Antibody replacements against the archaeal sulfurtransferase complex subunit TusB

TusB sequence: MVSVLFLLFKSPFKKNVAELIESFECKKAVVLFENAVYYEGYPENTEVFMLKDDAEARGVSADAKMIDYNDVVELIEKYDRVVTL

Starting antibody Fv, numbered sequentially along each chain: VH: QVQLVQSGAEVKKPGASVKVSCKASGYTFVDISSHWVRQAPGQGLEWMGTILYYDGDANYAQKFQGRVSMTRDTSTSTVYMELSSLRYEDTAVYYCARELYELNENGRTVPPDDSSYWGQGTLVTVSS VL: QSVLTQPASVSGSPGQSITISCTGTSSDPLLIALASWYQQHPGKAPKLMIYEAKKRPSGVSSRFSGSKSGNTASLTISGLQAEDEADYYCFSLLSSNHYVFGGGTKLTVL

The predicted pose of the binder on its target:
Amino acid sequence: MVSVLFLLFKSPFKKNVAELIESFECKKAVVLFENAVYYEGYPENTEVFMLKDDAEARGVSADAKMIDYNDVVELIEKYDRVVTL
Amino acid sequence: QVQLVQSGAEVKKPGASVKVSCKASGYTFVDISSHWVRQAPGQGLEWMGTILYYDGDANYAQKFQGRVSMTRDTSTSTVYMELSSLRYEDTAVYYCARELYELNENGRTVPPDDSSYWGQGTLVTVSS
Amino acid sequence: QSVLTQPASVSGSPGQSITISCTGTSSDPLLIALASWYQQHPGKAPKLMIYEAKKRPSGVSSRFSGSKSGNTASLTISGLQAEDEADYYCFSLLSSNHYVFGGGTKLTVL
Repeated sequence: MVSVLFLLFKSPFKKNVAELIESFECKKAVVLFENAVYYEGYPENTEVFMLKDDAEARGVSADAKMIDYNDVVELIEKYDRVVTL
Repeated sequence: QVQLVQSGAEVKKPGASVKVSCKASGYTFVDISSHWVRQAPGQGLEWMGTILYYDGDANYAQKFQGRVSMTRDTSTSTVYMELSSLRYEDTAVYYCARELYELNENGRTVPPDDSSYWGQGTLVTVSS
Repeated sequence: QSVLTQPASVSGSPGQSITISCTGTSSDPLLIALASWYQQHPGKAPKLMIYEAKKRPSGVSSRFSGSKSGNTASLTISGLQAEDEADYYCFSLLSSNHYVFGGGTKLTVL
């Protein structure tokens, strides 16, 4: 089964990207960068990570696992495809 | 099967604008994103920006900020790049490079191994 | 000031293996991990040869392989053939959500 890692940089105030992510038939995860750390309404069946530095800079505390860039590189190695949104 | 066709070559004067189109045709696919990349004669490839297809949001290289605009028309599967205030050094071949994914039999999105497609290029010549 | 540095040219003889390097000049953590390699023959659009540093699209010959170590991504072409003569570019995403090409490498097959 193909696995997909989504990198999401976009502000949460645009169209709901969760539906796009949910449309993928695969094992999937998303990493939230920059203003995407404000994102709520996480996609179903998707592991959600948040870049710690971006969350702290914006005062965000959420139910997502906080990671650093070393963890992002490990995730990139773990997943079959990386999709930037 | 999938073909990307860009609009034809253009000759423009300095100070003018040019708008290049890139239409995807063939069977149904899911548009993800499009890069615009240019190549001046005898030079390397230069990234200009990327437009996300689902919401039309674009991110531009700093060099082109303020002069470039990228848009898409979802009804025709077409993306556009407009470059304004043209200069002689803007003479180049302009490419679209699009990420297009397939749908499976259940109507779910599947990222294929070779999802990156390139248009044939559009020569834009800026001369007086 | 290029963020990705490639040698201007490399050469090899038919049947040899050659390696083209792409070195990041910044400490951007994504730069090498997501590097792609494009092949461009004269007058043609680029073709994707390697994505995500070391993955090969279906339809690309297994003679092409990608690797990374430290701050350098590498494209290796084994069993060099005349049709491999082309320009090669590395391309990657920065953590600033911007993309960058390396300056390109002209491969000559002697």

Every structure and effect on binding here is a computed prediction, and none is measured.

The first mutant, heavy serine 116 to arginine with light serine 96 to arginine, ranks higher than the start. In CDR-L3, light Ser96 only grazes TusB Glu34, whereas arginine lies against it and forms a salt bridge. Heavy 116 has no lasting contact either way, so the new charge pair is the likelier explanation. Both replacements carry forward.

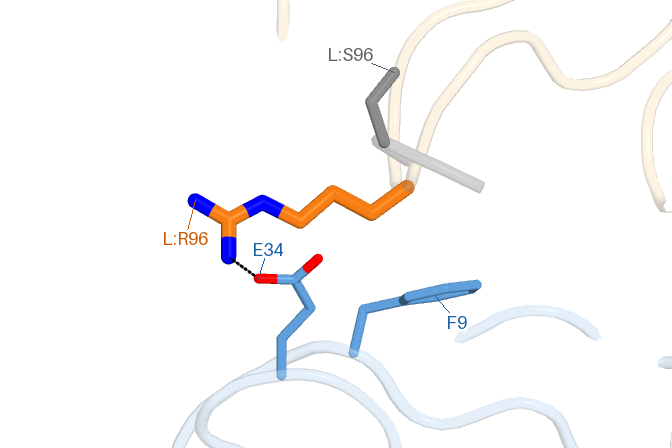
Light serine 96 to arginine near TusB Phe9 and Glu34, with the old side chain gray, the new one orange and target residues blue. Throughout, dashed lines are the polar contacts of just the one model drawn; the text follows the consensus of the predictions, so the two can differ.

Light leucine 93 to threonine with light asparagine 97 to arginine ranks level with the best design so far. Threonine gives up leucine's contact with TusB Phe9. Light Arg97 reaches that ring but brings positive charge close to TusB Lys10, so gains and costs may cancel. Neither is kept.

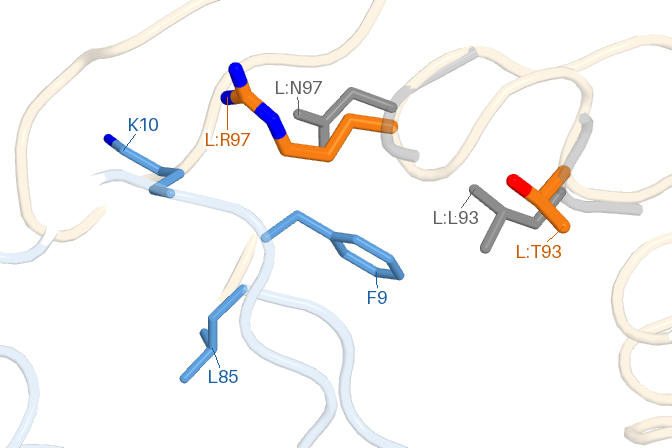
Light asparagine 97 to arginine and leucine 93 to threonine, with TusB Phe9, Lys10 and Leu85.

Heavy tyrosine 54 to arginine with light lysine 55 to aspartate is strongly disfavored by the calculation. In CDR-H2, arginine trades tyrosine's contacts with TusB Lys15 and Val17 for Leu20. In CDR-L2, light Lys55 donates hydrogen bonds to the backbone of TusB Ile76 and Tyr79, which the short, acidic aspartate cannot do. Either change could contribute.

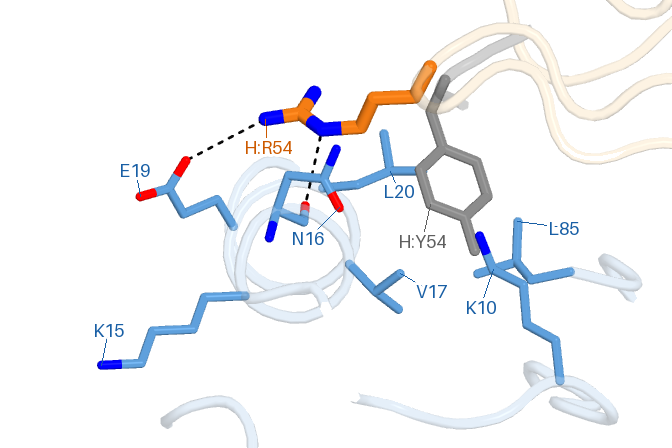
Heavy tyrosine 54 to arginine, with TusB Lys15, Val17, Glu19 and Leu20.

Heavy tyrosine 54 to phenylalanine with heavy threonine 109 to valine leaves the ranking about unchanged, and is not kept. Phenylalanine rests against TusB Lys10, Asn16, Val17 and Leu85. In CDR-H3, valine loses threonine's side-chain hydrogen bond to TusB Ser23 but keeps the backbone bonds to Ser23 and Glu25. Both hydroxyls seem dispensable.

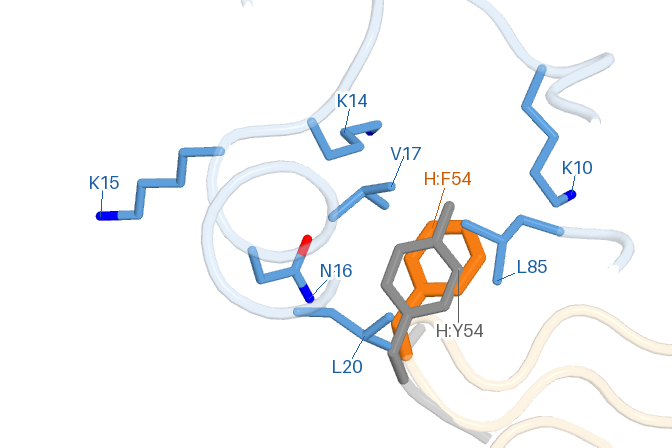
Heavy tyrosine 54 to phenylalanine, with TusB Lys10, Asn16, Val17 and Leu85.

Heavy aspartate 55 to tyrosine with light alanine 35 to leucine is predicted to stabilize the complex. Heavy 55 exchanges a salt bridge to TusB Lys10 for contact with Lys10, Lys15 and Val17, plausibly because a ring can lie along the hydrocarbon part of lysine. Light 35 makes no lasting contact, though neighboring light Leu34 now reaches TusB Leu7. Either replacement may help, and this becomes the best design so far.

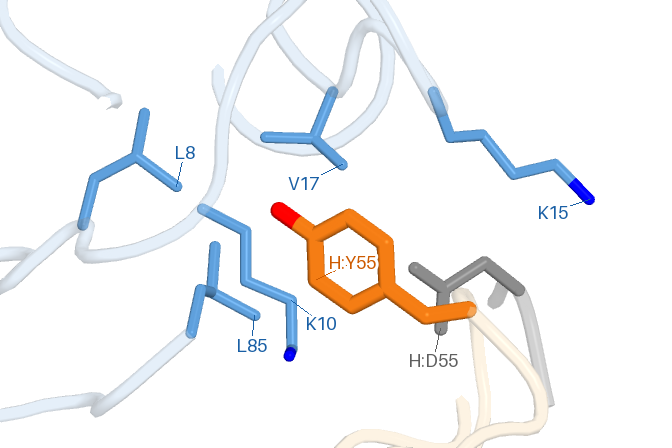
Heavy aspartate 55 to tyrosine, with TusB Lys10, Lys15 and Val17.

Heavy proline 111 to isoleucine with light glutamate 52 to phenylalanine ranks lower. The CDR-H3 proline nestles among TusB Val2, Val4, Phe24 and Cys26, and isoleucine misses Val2. Light Phe52 still touches TusB Arg81 and Val82 but cannot make glutamate's hydrogen bond to the Val82 backbone. Both losses could matter.

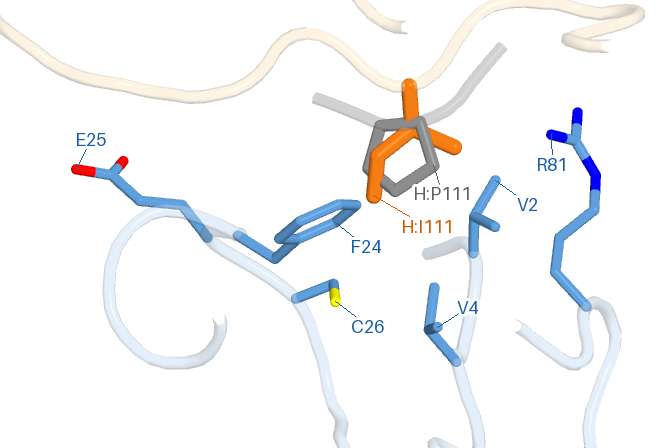
Heavy proline 111 to isoleucine, with TusB Val2, Val4, Phe24 and Cys26.

Heavy tyrosine 54 to arginine, now with heavy arginine 116 to aspartate, is computed to be unfavorable. Heavy Arg54 gains a salt bridge to TusB Glu19 but loses Lys15 and Val17, and heavy Tyr55 lets go of TusB Lys10. Heavy 116 hardly meets the target, so I suspect arginine fits this partly hydrophobic patch poorly.

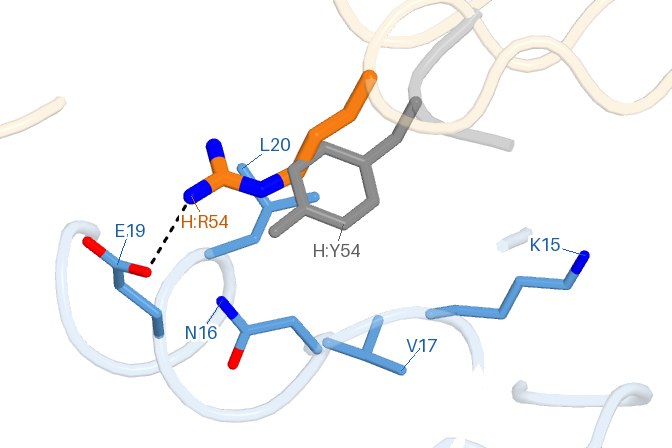
Heavy tyrosine 54 to arginine, with TusB Lys15, Val17, Glu19 and Leu20.

The calculation disfavors heavy threonine 109 to tyrosine with light lysine 54 to tyrosine. Heavy Tyr109 preserves the backbone bonds and the contact with TusB Phe24. Light Tyr54 touches TusB Glu77 but, being neutral, forfeits lysine's salt bridge to it. That is the clearer loss, though the added bulk at heavy 109 may also count.

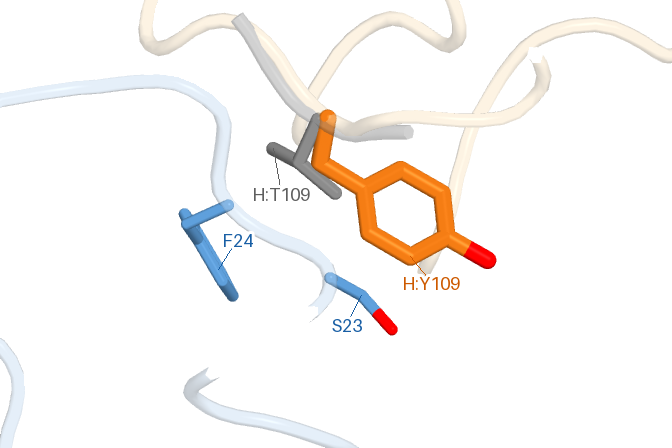
Heavy threonine 109 to tyrosine, with TusB Ser23 and Phe24.

Heavy threonine 109 to valine with heavy aspartate 114 to asparagine makes no clear difference to the ranking. Valine, shaped much like threonine, retains the backbone bonds and the contact with TusB Phe24. Heavy 114 only brushes TusB Arg81, charged or not, so its charge probably contributes little. The pair is dropped.

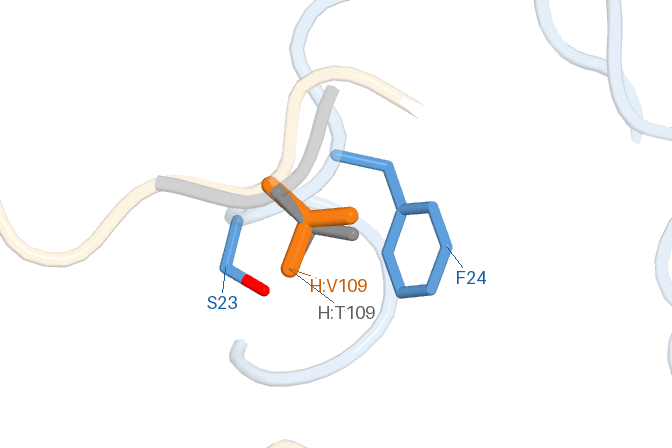
Heavy threonine 109 to valine, with TusB Ser23 and Phe24.

Heavy proline 111 to leucine with light leucine 93 to isoleucine is predicted to destabilize the complex. Heavy Leu111 misses TusB Cys26, and light Ile93 leaves TusB Phe9. Since an earlier mutant tolerates losing that Phe9 contact, proline looks more important, perhaps because its compact ring both fits the patch and stiffens the loop.

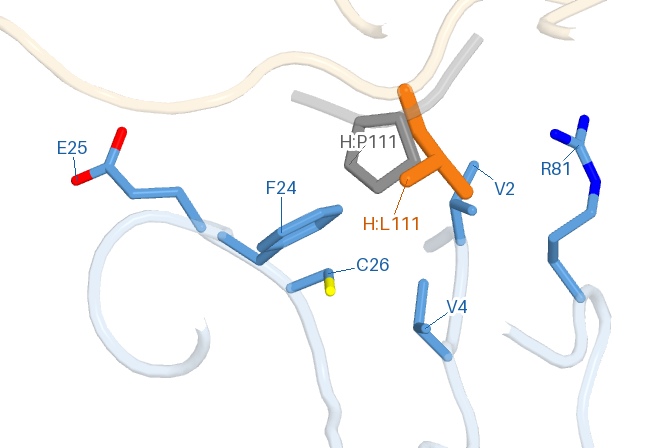
Heavy proline 111 to leucine, with TusB Val2, Val4, Phe24 and Cys26.

Heavy arginine 108 to tyrosine with light tyrosine 99 to aspartate ranks lower. Arginine's salt bridge to TusB Glu25 disappears, and CDR-H3 seems to slip by one residue, with heavy Tyr108 taking over heavy Thr109's backbone bonds to TusB Ser23 and Glu25. Light 99 loses only a faint contact with TusB Thr84, so the slippage may be the larger cost.

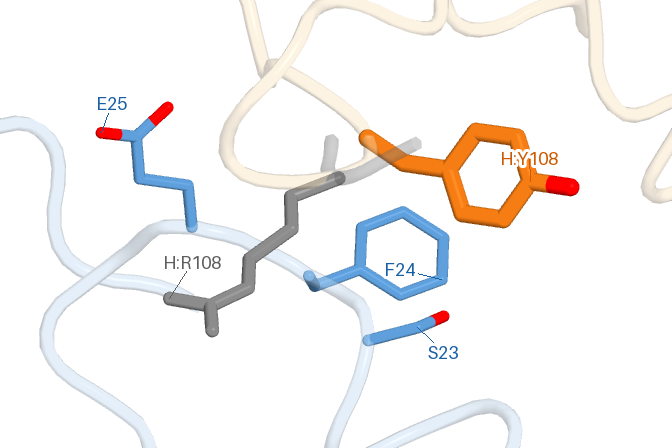
Heavy arginine 108 to tyrosine, with TusB Ser23, Phe24 and Glu25.

Heavy valine 110 to phenylalanine with light leucine 34 to alanine is computed to be unfavorable. Heavy 110 goes from skimming TusB Glu25 to covering Val2, Val4, Phe24 and Val83, but the loop rearranges and heavy Arg108 loses its salt bridge. In CDR-L1, alanine is too short for leucine's contacts with TusB Leu7, Ile76 and Val82. The ring's new contacts apparently do not repay these losses.

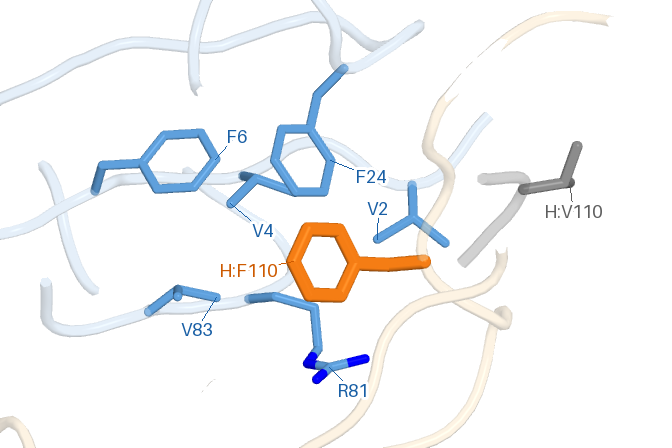
Heavy valine 110 to phenylalanine, with the old binder laid onto the new pose near TusB Val2, Val4, Phe24 and Val83.

Light lysine 55 to isoleucine with light arginine 96 to asparagine is predicted to destabilize the complex. Isoleucine's side chain cannot hydrogen bond to the backbone of TusB Ile76 and Tyr79. Asparagine, shorter and neutral, gives up arginine's salt bridges to TusB Glu34 and Asp54, its hydrogen bond to Tyr69 and its contact with Phe9. The two effects cannot be separated here.

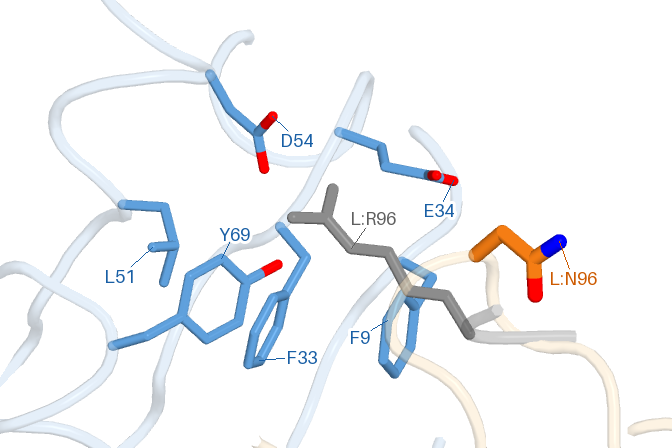
Light arginine 96 to asparagine, with TusB Phe9, Glu34, Asp54 and Tyr69.

Heavy threonine 109 to valine with light proline 29 to isoleucine ranks about the same and is set aside. Valine again keeps threonine's contacts. In CDR-L1, isoleucine holds TusB Tyr69 and adds Val73 on the same helix. Meanwhile light Arg96 loses its links to TusB Asp54 and Tyr69, which may offset any gain.

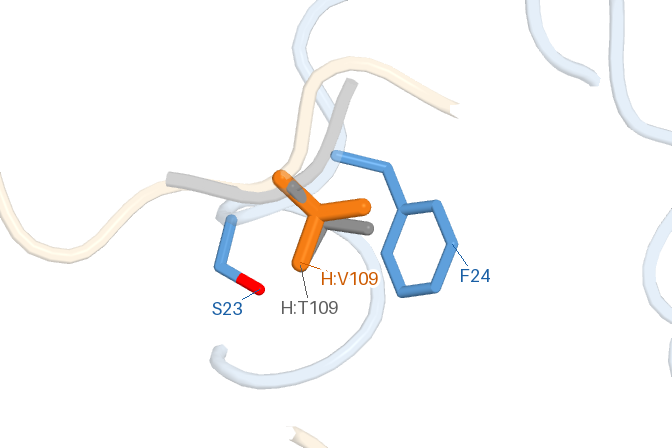
Heavy threonine 109 to valine, with TusB Ser23 and Phe24.

Heavy arginine 108 to lysine with light leucine 93 to valine is neither favored nor disfavored, and is not adopted. Lysine stays against TusB Glu25 without the salt bridge, while valine is too short to reach TusB Phe9. Neither interaction looks essential.

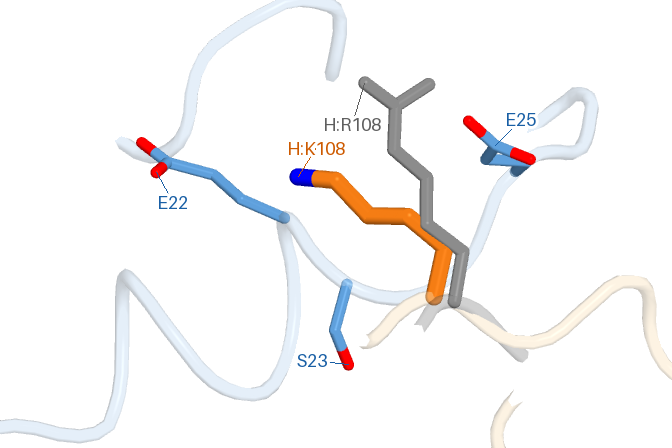
Heavy arginine 108 to lysine, with TusB Glu22, Ser23 and Glu25.

Heavy tyrosine 54 to threonine with heavy tyrosine 55 to aspartate ranks level with the best design so far, which stands. Both rings leave TusB Lys15 and Val17, but threonine meets Leu85, aspartate pairs with Lys10, and heavy Ile32 and Tyr53 reach TusB Leu20. CDR-H2 seems to have another workable arrangement, which cautions against crediting heavy Tyr55 alone for the earlier gain.

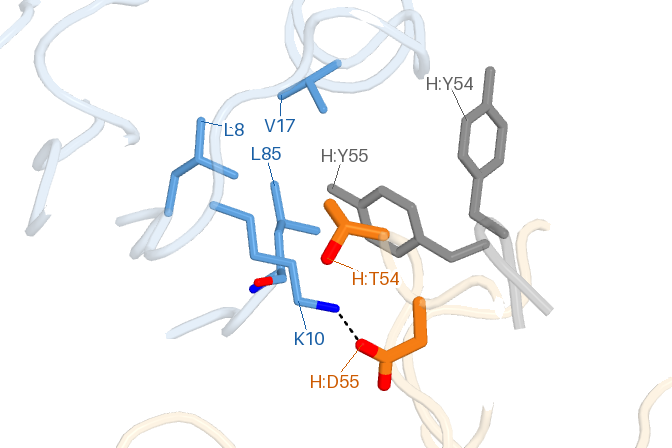
Heavy tyrosine 54 to threonine and tyrosine 55 to aspartate, with the old binder laid onto the new pose near TusB Lys10, Val17 and Leu85.

The calculation disfavors light proline 29 to glycine with light lysine 55 to isoleucine. Glycine has no side chain to lay against TusB Tyr69 and may loosen the loop. Isoleucine again loses the backbone bonds to TusB Ile76 and Tyr79, a recurring suspect.

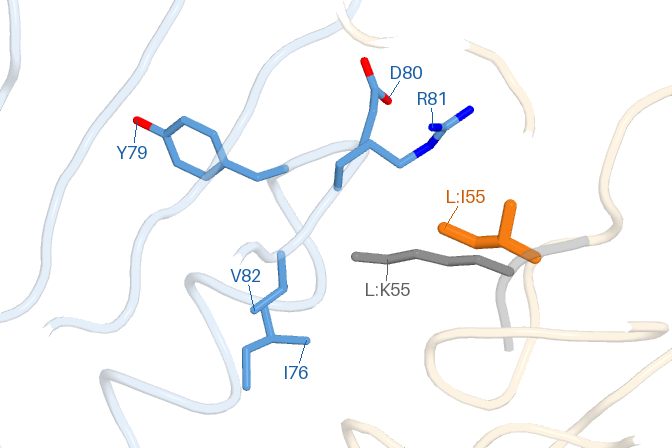
Light lysine 55 to isoleucine, with TusB Ile76, Tyr79 and Asp80.

Light tyrosine 51 to arginine with light lysine 55 to glutamate ranks lower. Framework Arg51 swaps tyrosine's hydrogen bond to the TusB Asp80 backbone for one to Val82, but sits near positive Arg81. Light Glu55 loses lysine's backbone bonds and approaches negative TusB Asp80. Repulsion at both spots is a plausible cause.

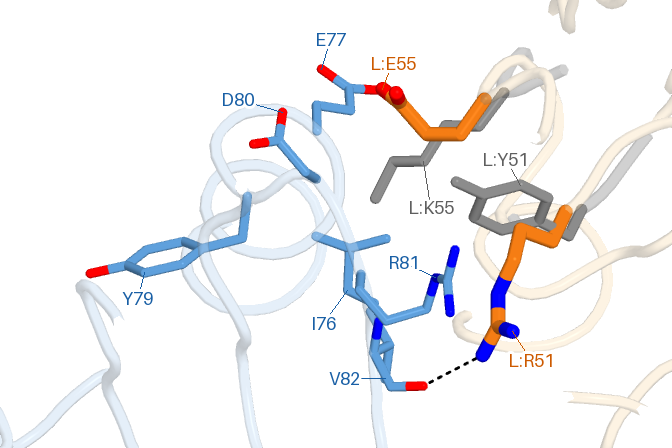
Light lysine 55 to glutamate and tyrosine 51 to arginine, with TusB Ile76, Tyr79, Asp80, Arg81 and Val82.

The overall best design combines heavy Tyr55 and Arg116 with light Leu35 and Arg96, and ranks far higher than the start, with a confidently predicted interface: VH: QVQLVQSGAEVKKPGASVKVSCKASGYTFVDISSHWVRQAPGQGLEWMGTILYYYGDANYAQKFQGRVSMTRDTSTSTVYMELSSLRYEDTAVYYCARELYELNENGRTVPPDDSRYWGQGTLVTVSS VL: QSVLTQPASVSGSPGQSITISCTGTSSDPLLIALLSWYQQHPGKAPKLMIYEAKKRPSGVSSRFSGSKSGNTASLTISGLQAEDEADYYCFSLLSRNHYVFGGGTKLTVL

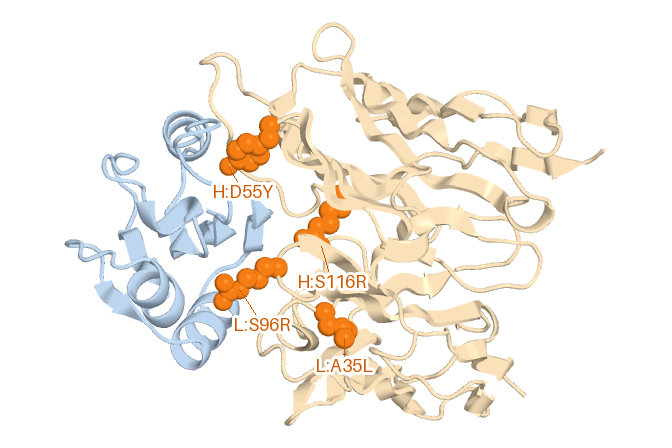
The final complex, with TusB pale blue, the antibody pale orange and side chains that differ from the start as orange spheres.

Although every replacement comes paired with another, the predictions suggest what TusB wants. They favor positive side chains on the light chain: Arg96 toward TusB Glu34, Lys54 toward Glu77, and Lys55 toward the backbone of Ile76 and Tyr79. They favor hydrophobic cover from light Leu34 over TusB Leu7, Ile76 and Val82, and from proline or isoleucine at light 29 over TusB Tyr69. Light Tyr51 and Glu52 supply hydrogen bonds to the target backbone.

On the heavy chain, they favor Pro111 in the patch around TusB Val4 and Phe24, threonine or valine at 109 with its backbone bonded to TusB Ser23 and Glu25, and arginine or lysine at 108. Heavy 54 accepts tyrosine, phenylalanine or, beside Asp55, threonine. The predictions argue against arginine at heavy 54, replacing heavy Pro111 or light Lys55, rings at heavy 108 or 110 that appear to shift the loop, and like charges beside TusB Asp80 and Arg81.